The target is a protein annotated as part of a plasmid stabilization system. Its site combines a strand with neighbouring helices, presenting hydrophobic side chains among charged ones.

Target: MQKGMLFLIPYGVMAVNDFKERYTKDFLKDLKKIKSDFSLQERLKSKIQEILKNPYHYKSLRNVLKNRRRTHISSFVLIFEVIDSEGVVAFHVFKHHDEVY

Starting nanobody: QVQLQESGGGLVQAGGSLRLSCAASGRTDNLVAMGWFRQAPGKEREFVTAINLYFGRTNYADSVKGRFTISRDNAKNTAYLQMNSLKPEDTAVYYCAGEELGITSGARDYQYWGQGTQVTVSS

Backbone model:
Amino acid sequence: MQKGMLFLIPYGVMAVNDFKERYTKDFLKDLKKIKSDFSLQERLKSKIQEILKNPYHYKSLRNVLKNRRRTHISSFVLIFEVIDSEGVVAFHVFKHHDEVY
Amino acid sequence: QVQLQESGGGLVQAGGSLRLSCAASGRTDNLVAMGWFRQAPGKEREFVTAINLYFGRTNYADSVKGRFTISRDNAKNTAYLQMNSLKPEDTAVYYCAGEELGITSGARDYQYWGQGTQVTVSS
Repeated sequence: MQKGMLFLIPYGVMAVNDFKERYTKDFLKDLKKIKSDFSLQERLKSKIQEILKNPYHYKSLRNVLKNRRRTHISSFVLIFEVIDSEGVVAFHVFKHHDEVY
Repeated sequence: QVQLQESGGGLVQAGGSLRLSCAASGRTDNLVAMGWFRQAPGKEREFVTAINLYFGRTNYADSVKGRFTISRDNAKNTAYLQMNSLKPEDTAVYYCAGEELGITSGARDYQYWGQGTQVTVSS
């Protein structure tokens, strides 16, 4: 039943609408560093769209960062946080893995 | 600081079209999103649409989906609002807005505002 599908929450189907994006100042600085790399920017755009549709697909970080999740694009790490109460994904980091930590 | 200047408002008959422009100047590299809000007399300012300036992701109020289209020209630091199939209830002052954090529908999250341009849709 199509109207009842909103009450069926199978794995990977959590919301009717995509999450909204928010960029931290640190993330904006990271974006400025890659503005000349068109291929990387397009892959980042695509990955962000995937994350906004289902941010829970990605594993949480451990310890003090457990509210954050990560994925990779090539040698770059993308770190984000799901703020479920606001329907928002906050993007924190997009850096080469050698620059993380 | 960013300055925003709207243009393109006017009087149009129901079913007609208008295109609004919003030119941004100043420290425009701080902007993450540009959007449009509208306010009819005696009503609260309401979200219409916004566009992410980095990746082009858009968000629309339900009342305008399918009729309005937001776009941008980053080389000109300009956002556009194409308004089609206009209705008398679209009559309002339209405000361009800009913000530095990401796409949002809440007016309190926008830091920069234009002066507004009147759109009047006659029946």

All structures and effects on binding here are computed predictions, not measurements. Numbering runs sequentially along each chain, without an antibody scheme, and every mutation is in the binder.

Initially, the binder's V32 (CDR1), Y54 and F55 (CDR2) cover a patch formed by target Y23, L28, L31, L44, K45 and I48. Binder N52 and R57 (CDR2), along with L101 and S105 (CDR3), make polar contacts along the target's K20–Y23 strand.

Trial 1 combines D29T, R57K, L101V and I103F. R57 forms a salt bridge with target E21, L101 pairs backbones with target Y23, and D29 and I103 graze the target. The modelled interface deteriorates sharply. No reliable binding pose emerges, leaving the cause unclear.

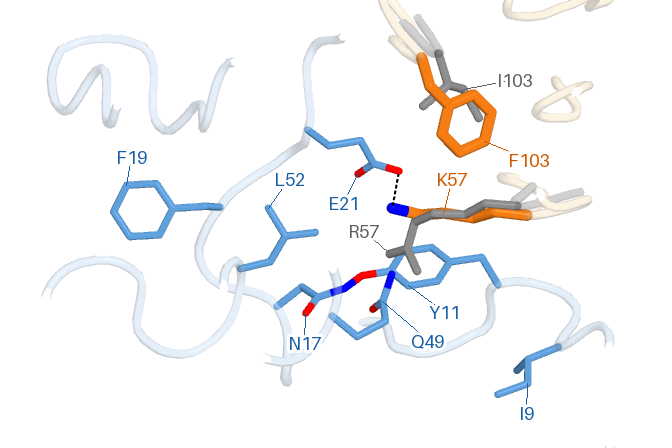
R57K and I103F near target E21, Q49 and L52, with old side chains gray, new ones orange and target residues blue. The close-ups each come from a single predicted structure, whose polar contacts are dashed; the text goes by what most predictions agree on, which may be fewer bonds.

Trial 2 makes Y54F, E99N, L101Q and Y110F. Y54 rests on target L28 and L31 and L101 bonds to the strand, while E99 and Y110 lack lasting contacts. The set is predicted to be strongly deleterious. The binder cannot be placed with confidence, and no single mutation can be blamed.

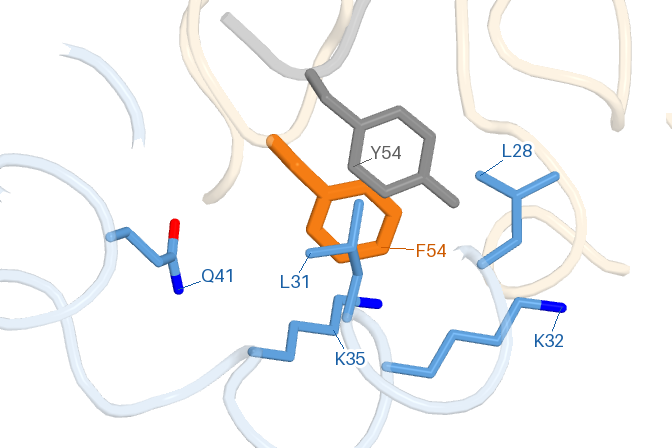
Y54F beside target L28, L31 and K35.

Trial 3 tests F55I alone. The ring sits against target Y23, L31, L44, K45 and I48. The modelled interface deteriorates greatly, with no dependable pose. Isoleucine keeps the hydrophobicity, but its shorter, branched shape probably cannot span the same surface.

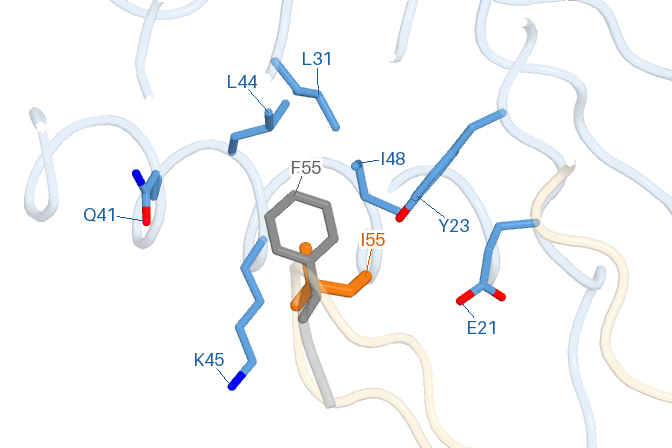
F55I among target Y23, L31, L44, K45 and I48.

Trial 4 brings Y54S, L101M, I103L and S105K. Y54 covers the target's leucines and the others line its strand, where S105 hydrogen-bonds to target K20. The predicted effect is strongly deleterious, and placement is uncertain. Losing a ring and putting lysine beside lysine are both plausible costs.

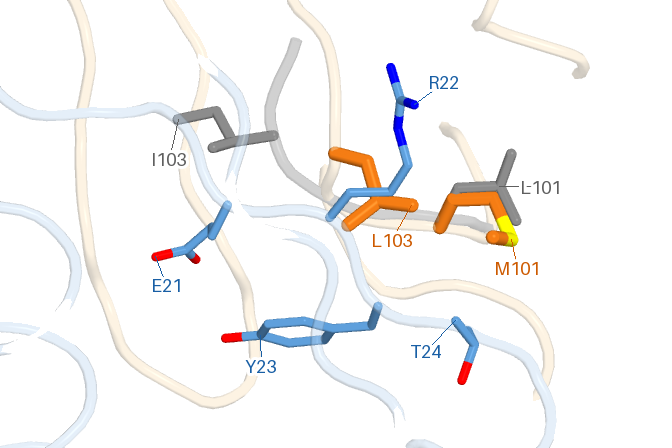
I103L and L101M, overlaid on the earlier pose, by target E21, R22 and Y23.

In trial 5, N52Q accompanies E99D, I103V and A107P. N52 hydrogen-bonds to target E21 and Y23, while the rest touch little or nothing. The modelled interface deteriorates and has no clear pose. Glutamine's extra length may misalign those bonds, though proline could also distort CDR3.

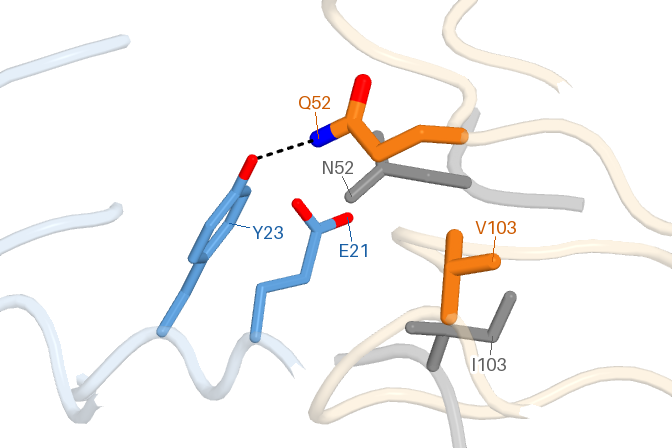
N52Q and I103V near target E21 and Y23.

Trial 6 combines Y54F, L101E, G102K and S105D. The original residues meet target L28 and L31, Y23, E21 (faintly) and K20, respectively. This is predicted to be deleterious. Without a trustworthy pose, the contacts offer no explanation.

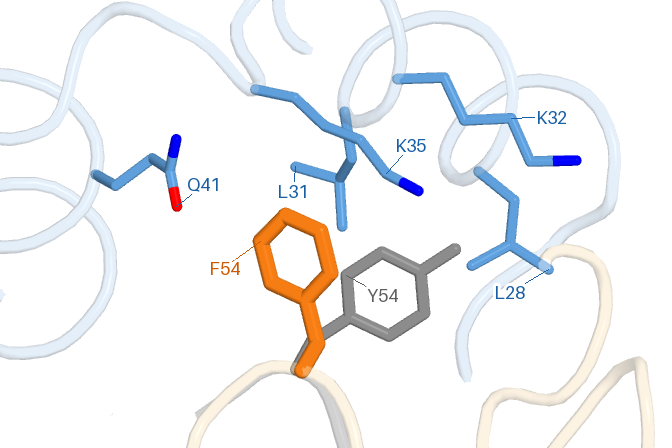
Y54F with target L28, L31 and Q41.

Trial 7 makes F55V, R57I, G102H and S105E, replacing the central ring, the salt bridge to target E21 and two other strand neighbours. The modelled interface deteriorates, and the binder's position is unresolved. Valine may underfill the ring's space, as suspected for isoleucine.

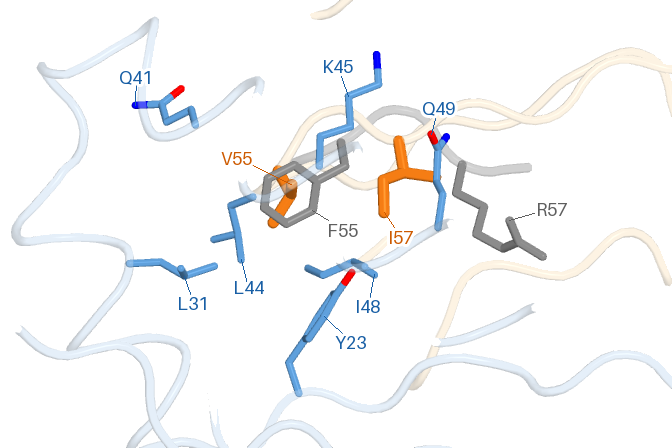
F55V and R57I near target Y23, K45, I48 and Q49.

Trial 8 introduces Y54H, E100R, G102I and I103V. Y54 lies on the target's leucines, E100 brushes target L28, and G102 and I103 brush target E21. The combination is predicted to be deleterious and yields no settled pose. A more polar ring or a bulky replacement for glycine could be responsible.

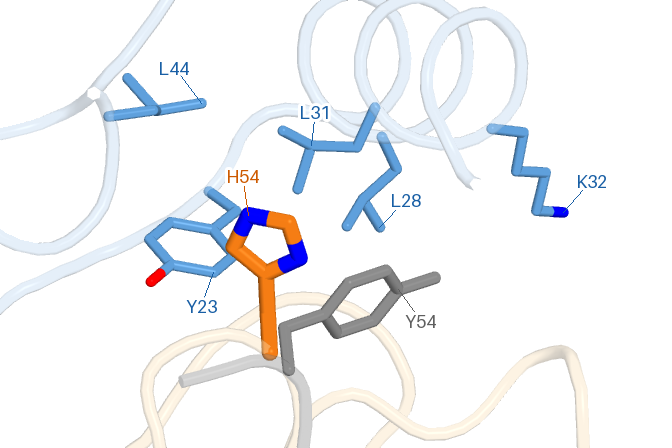
Y54H, overlaid on the earlier pose, beside target Y23, L28 and L31.

Trial 9 combines D29A, R57T, L101R and I103L. R57 contacts target E21 and L52, L101 bonds to target Y23, and D29 and I103 skim target K32 and E21, respectively. The modelled interface improves, making this the best design so far, and all four mutations carry forward. T57 gives up the salt bridge, while L103 now lies against target E21. R101 keeps the backbone bond and leans on target R22 despite their like charges. Better packing along the strand may outweigh the lost ion pair.

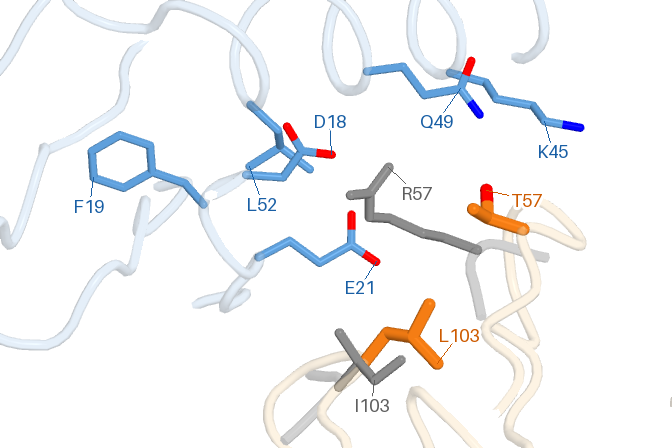
R57T and I103L near target E21, K45 and Q49.

Trial 10 tests G102L, at a glycine that only grazes target E21 and R22. It is predicted to be strongly deleterious. Leucine gains contact with target R22, but binder V32 loses its packing on target Y23, N52 its bond to target E21, and Y54 its packing on target L28. Binder R101 also approaches the like-charged target K25. The added bulk probably shifts the binder, so one local gain costs contacts elsewhere.

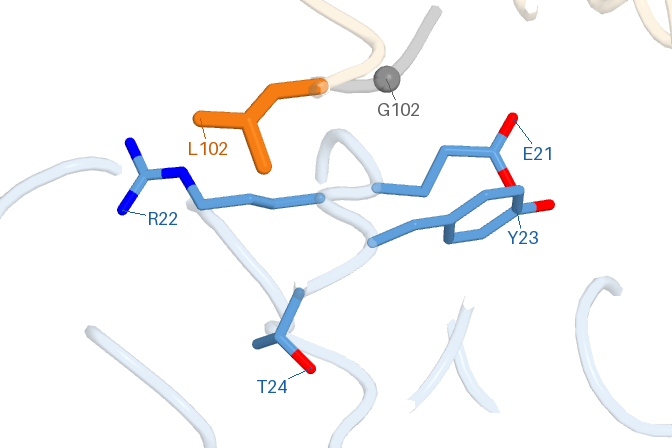
G102L beside target E21, R22 and Y23.

Trial 11 is the reversion R101L. The arginine touches target R22 and pairs backbones with target Y23. The modelled interface deteriorates sharply, leaving no reliable pose. Arginine therefore matters in this background, although the starting design accommodated leucine. The contacts do not fully explain why, since either residue can make the backbone bond.

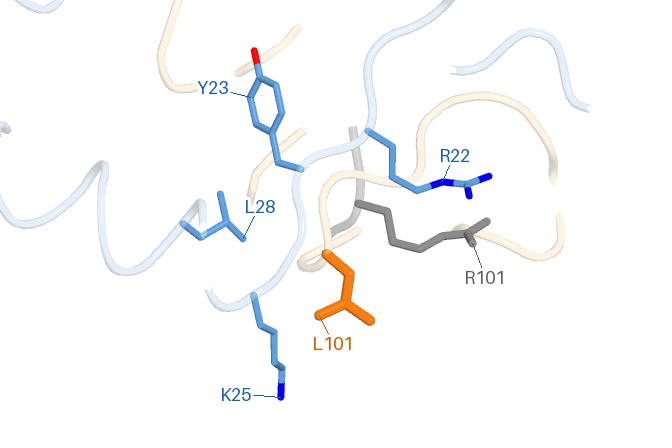
R101L near target R22, Y23 and K25.

Trial 12 makes V32I, Y54L, F55Y and T57H. The first three positions cover the target's hydrophobic patch, and T57 skims target K45 and Q49. The predicted effect is highly deleterious, with placement uncertain. Reshaping several packed side chains together may spoil their fit.

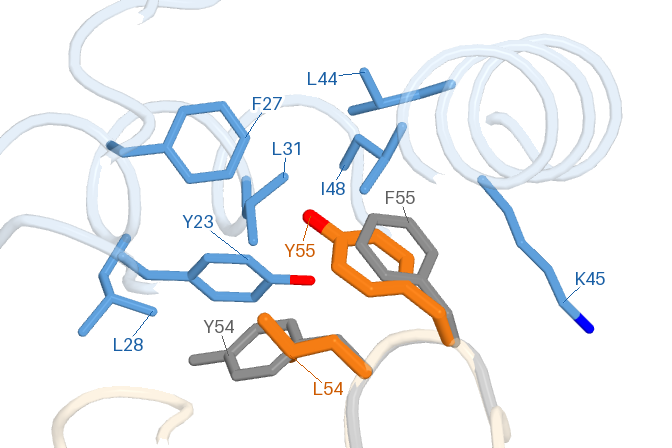
F55Y and Y54L, overlaid on the earlier pose, among target Y23, L28, L31 and I48.

Trial 13 brings T104S, A107E, R108S and Y110F, all at CDR3 positions without persistent target contacts. The modelled interface deteriorates greatly and has no clear pose. Direct contacts cannot explain this, but a change in loop shape might.

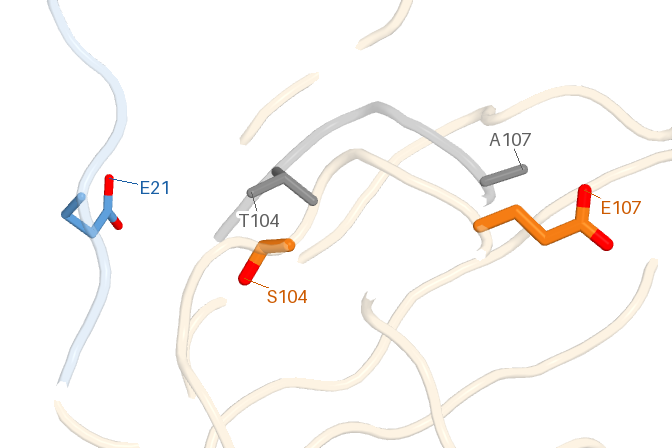
T104S and A107E with target E21.

Trial 14 combines Y54L, F55R, L103F and S105E. Both aromatics occupy the hydrophobic patch, L103 rests on target E21, and S105 by now has no stable partner. The set is predicted to be strongly deleterious. No dependable pose remains, perhaps because R55 puts a charge among hydrophobic residues and near target K45.

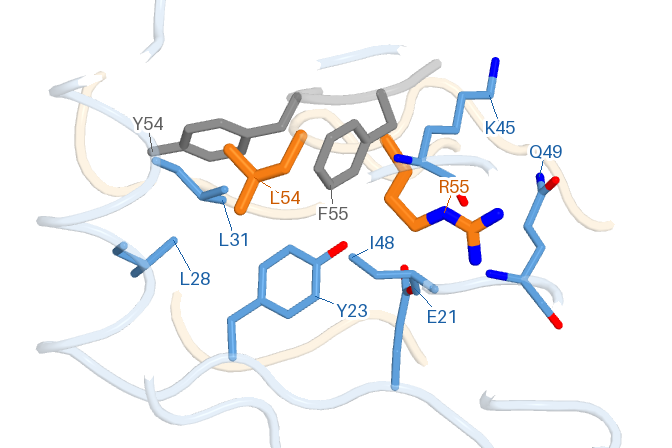
F55R and Y54L, overlaid on the earlier pose, near target Y23, L31 and K45.

Trial 15 introduces N52L, E100Q, G102V and L103Y. N52 bonds to target E21 and Y23, L103 lies against that same E21, and the other two make glancing contacts. The modelled interface deteriorates severely, with the pose unresolved. Leucine cannot supply asparagine's side-chain hydrogen bonds, and valine may crowd position 102.

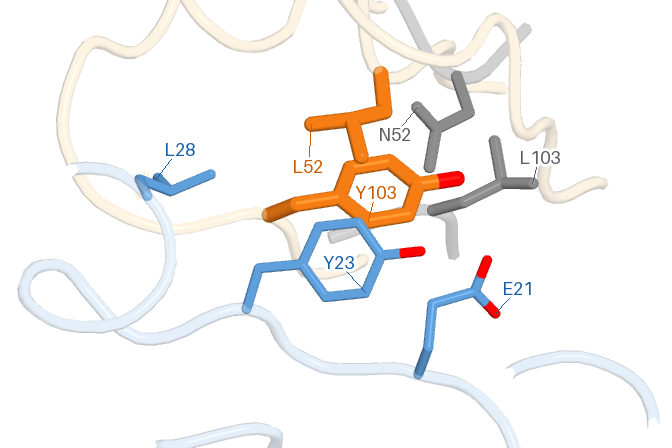
N52L and L103Y by target E21, Y23 and L28.

Trial 16 tests G106D, at a glycine with no lasting target contact. It is predicted to be strongly beneficial and is kept in the best design so far. D106 forms a salt bridge with target K20, and the binder's unchanged D109 gains one too. The two carboxylates probably anchor CDR3 around this lysine.

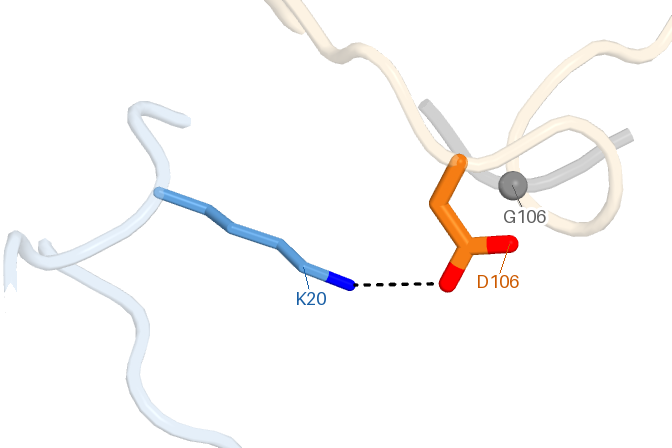
G106D beside target K20.

Trial 17 makes Y54F, E99N, E100D and R108E. Y54 sits on target L28 and L31, E100 grazes target Y23, and E99 and R108 have no regular partners. The modelled interface improves, and all four are kept. F54 now meets target L31, K35 and Q41, binder F55 also reaches that Q41, and binder R101 stops packing against target R22. Losing the hydroxyl may let the ring settle differently, and R108E may suit the lysine-rich site, but neither effect is isolated. Y54F and E99N also appear in trial 2, so a deleterious combination need not rule out its parts.

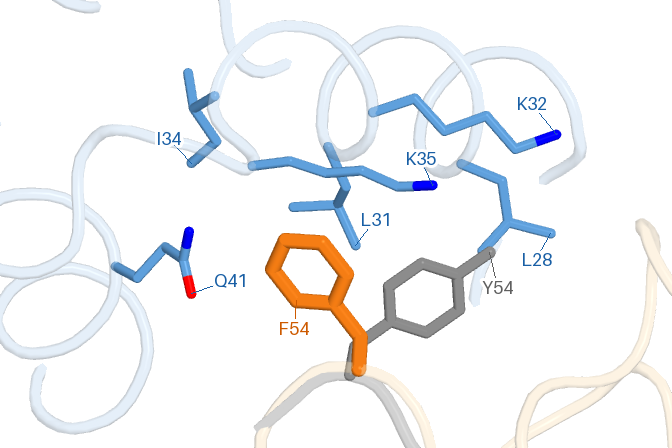
Y54F among target L31, K35 and Q41.

The best design overall comes from trial 17 and carries D29A, Y54F, R57T, E99N, E100D, L101R, I103L, G106D and R108E. Its modelled interface is confidently placed and greatly improved over the start.

Final sequence: QVQLQESGGGLVQAGGSLRLSCAASGRTANLVAMGWFRQAPGKEREFVTAINLFFGTTNYADSVKGRFTISRDNAKNTAYLQMNSLKPEDTAVYYCAGNDRGLTSDAEDYQYWGQGTQVTVSS

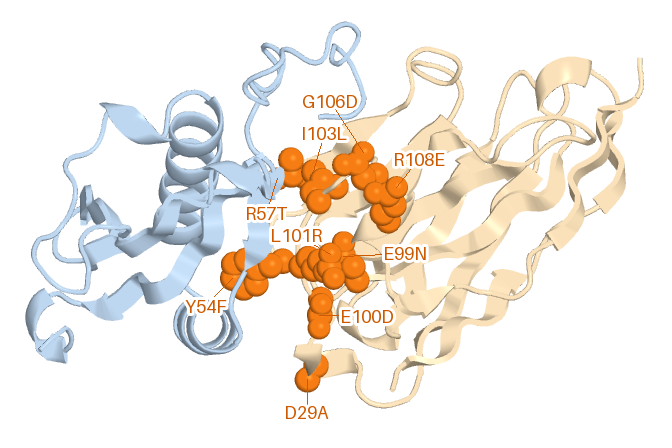
The whole final complex, with the target pale blue, the binder pale orange and side chains that differ from the start as orange spheres.

Against this target, the predictions favor hydrophobic cover over the helices and polar anchoring along the strand. Binder F55 is central to the hydrophobic patch, supported by phenylalanine or tyrosine at 54 and by V32 on target Y23 and L28. Along the strand, they favor N52 hydrogen-bonding to target E21 and Y23, R101 and L103 making backbone bonds to target Y23 and E21, respectively, and acidic side chains at 106 and 109 facing target K20. The salt bridge from binder position 57 appears dispensable.

The clearest things to avoid are isoleucine at 55, leucine in place of R101 and bulk at G102. Replacing N52 or changing many CDR3 residues that lie away from the target also looks risky, although that evidence comes only from combined mutations.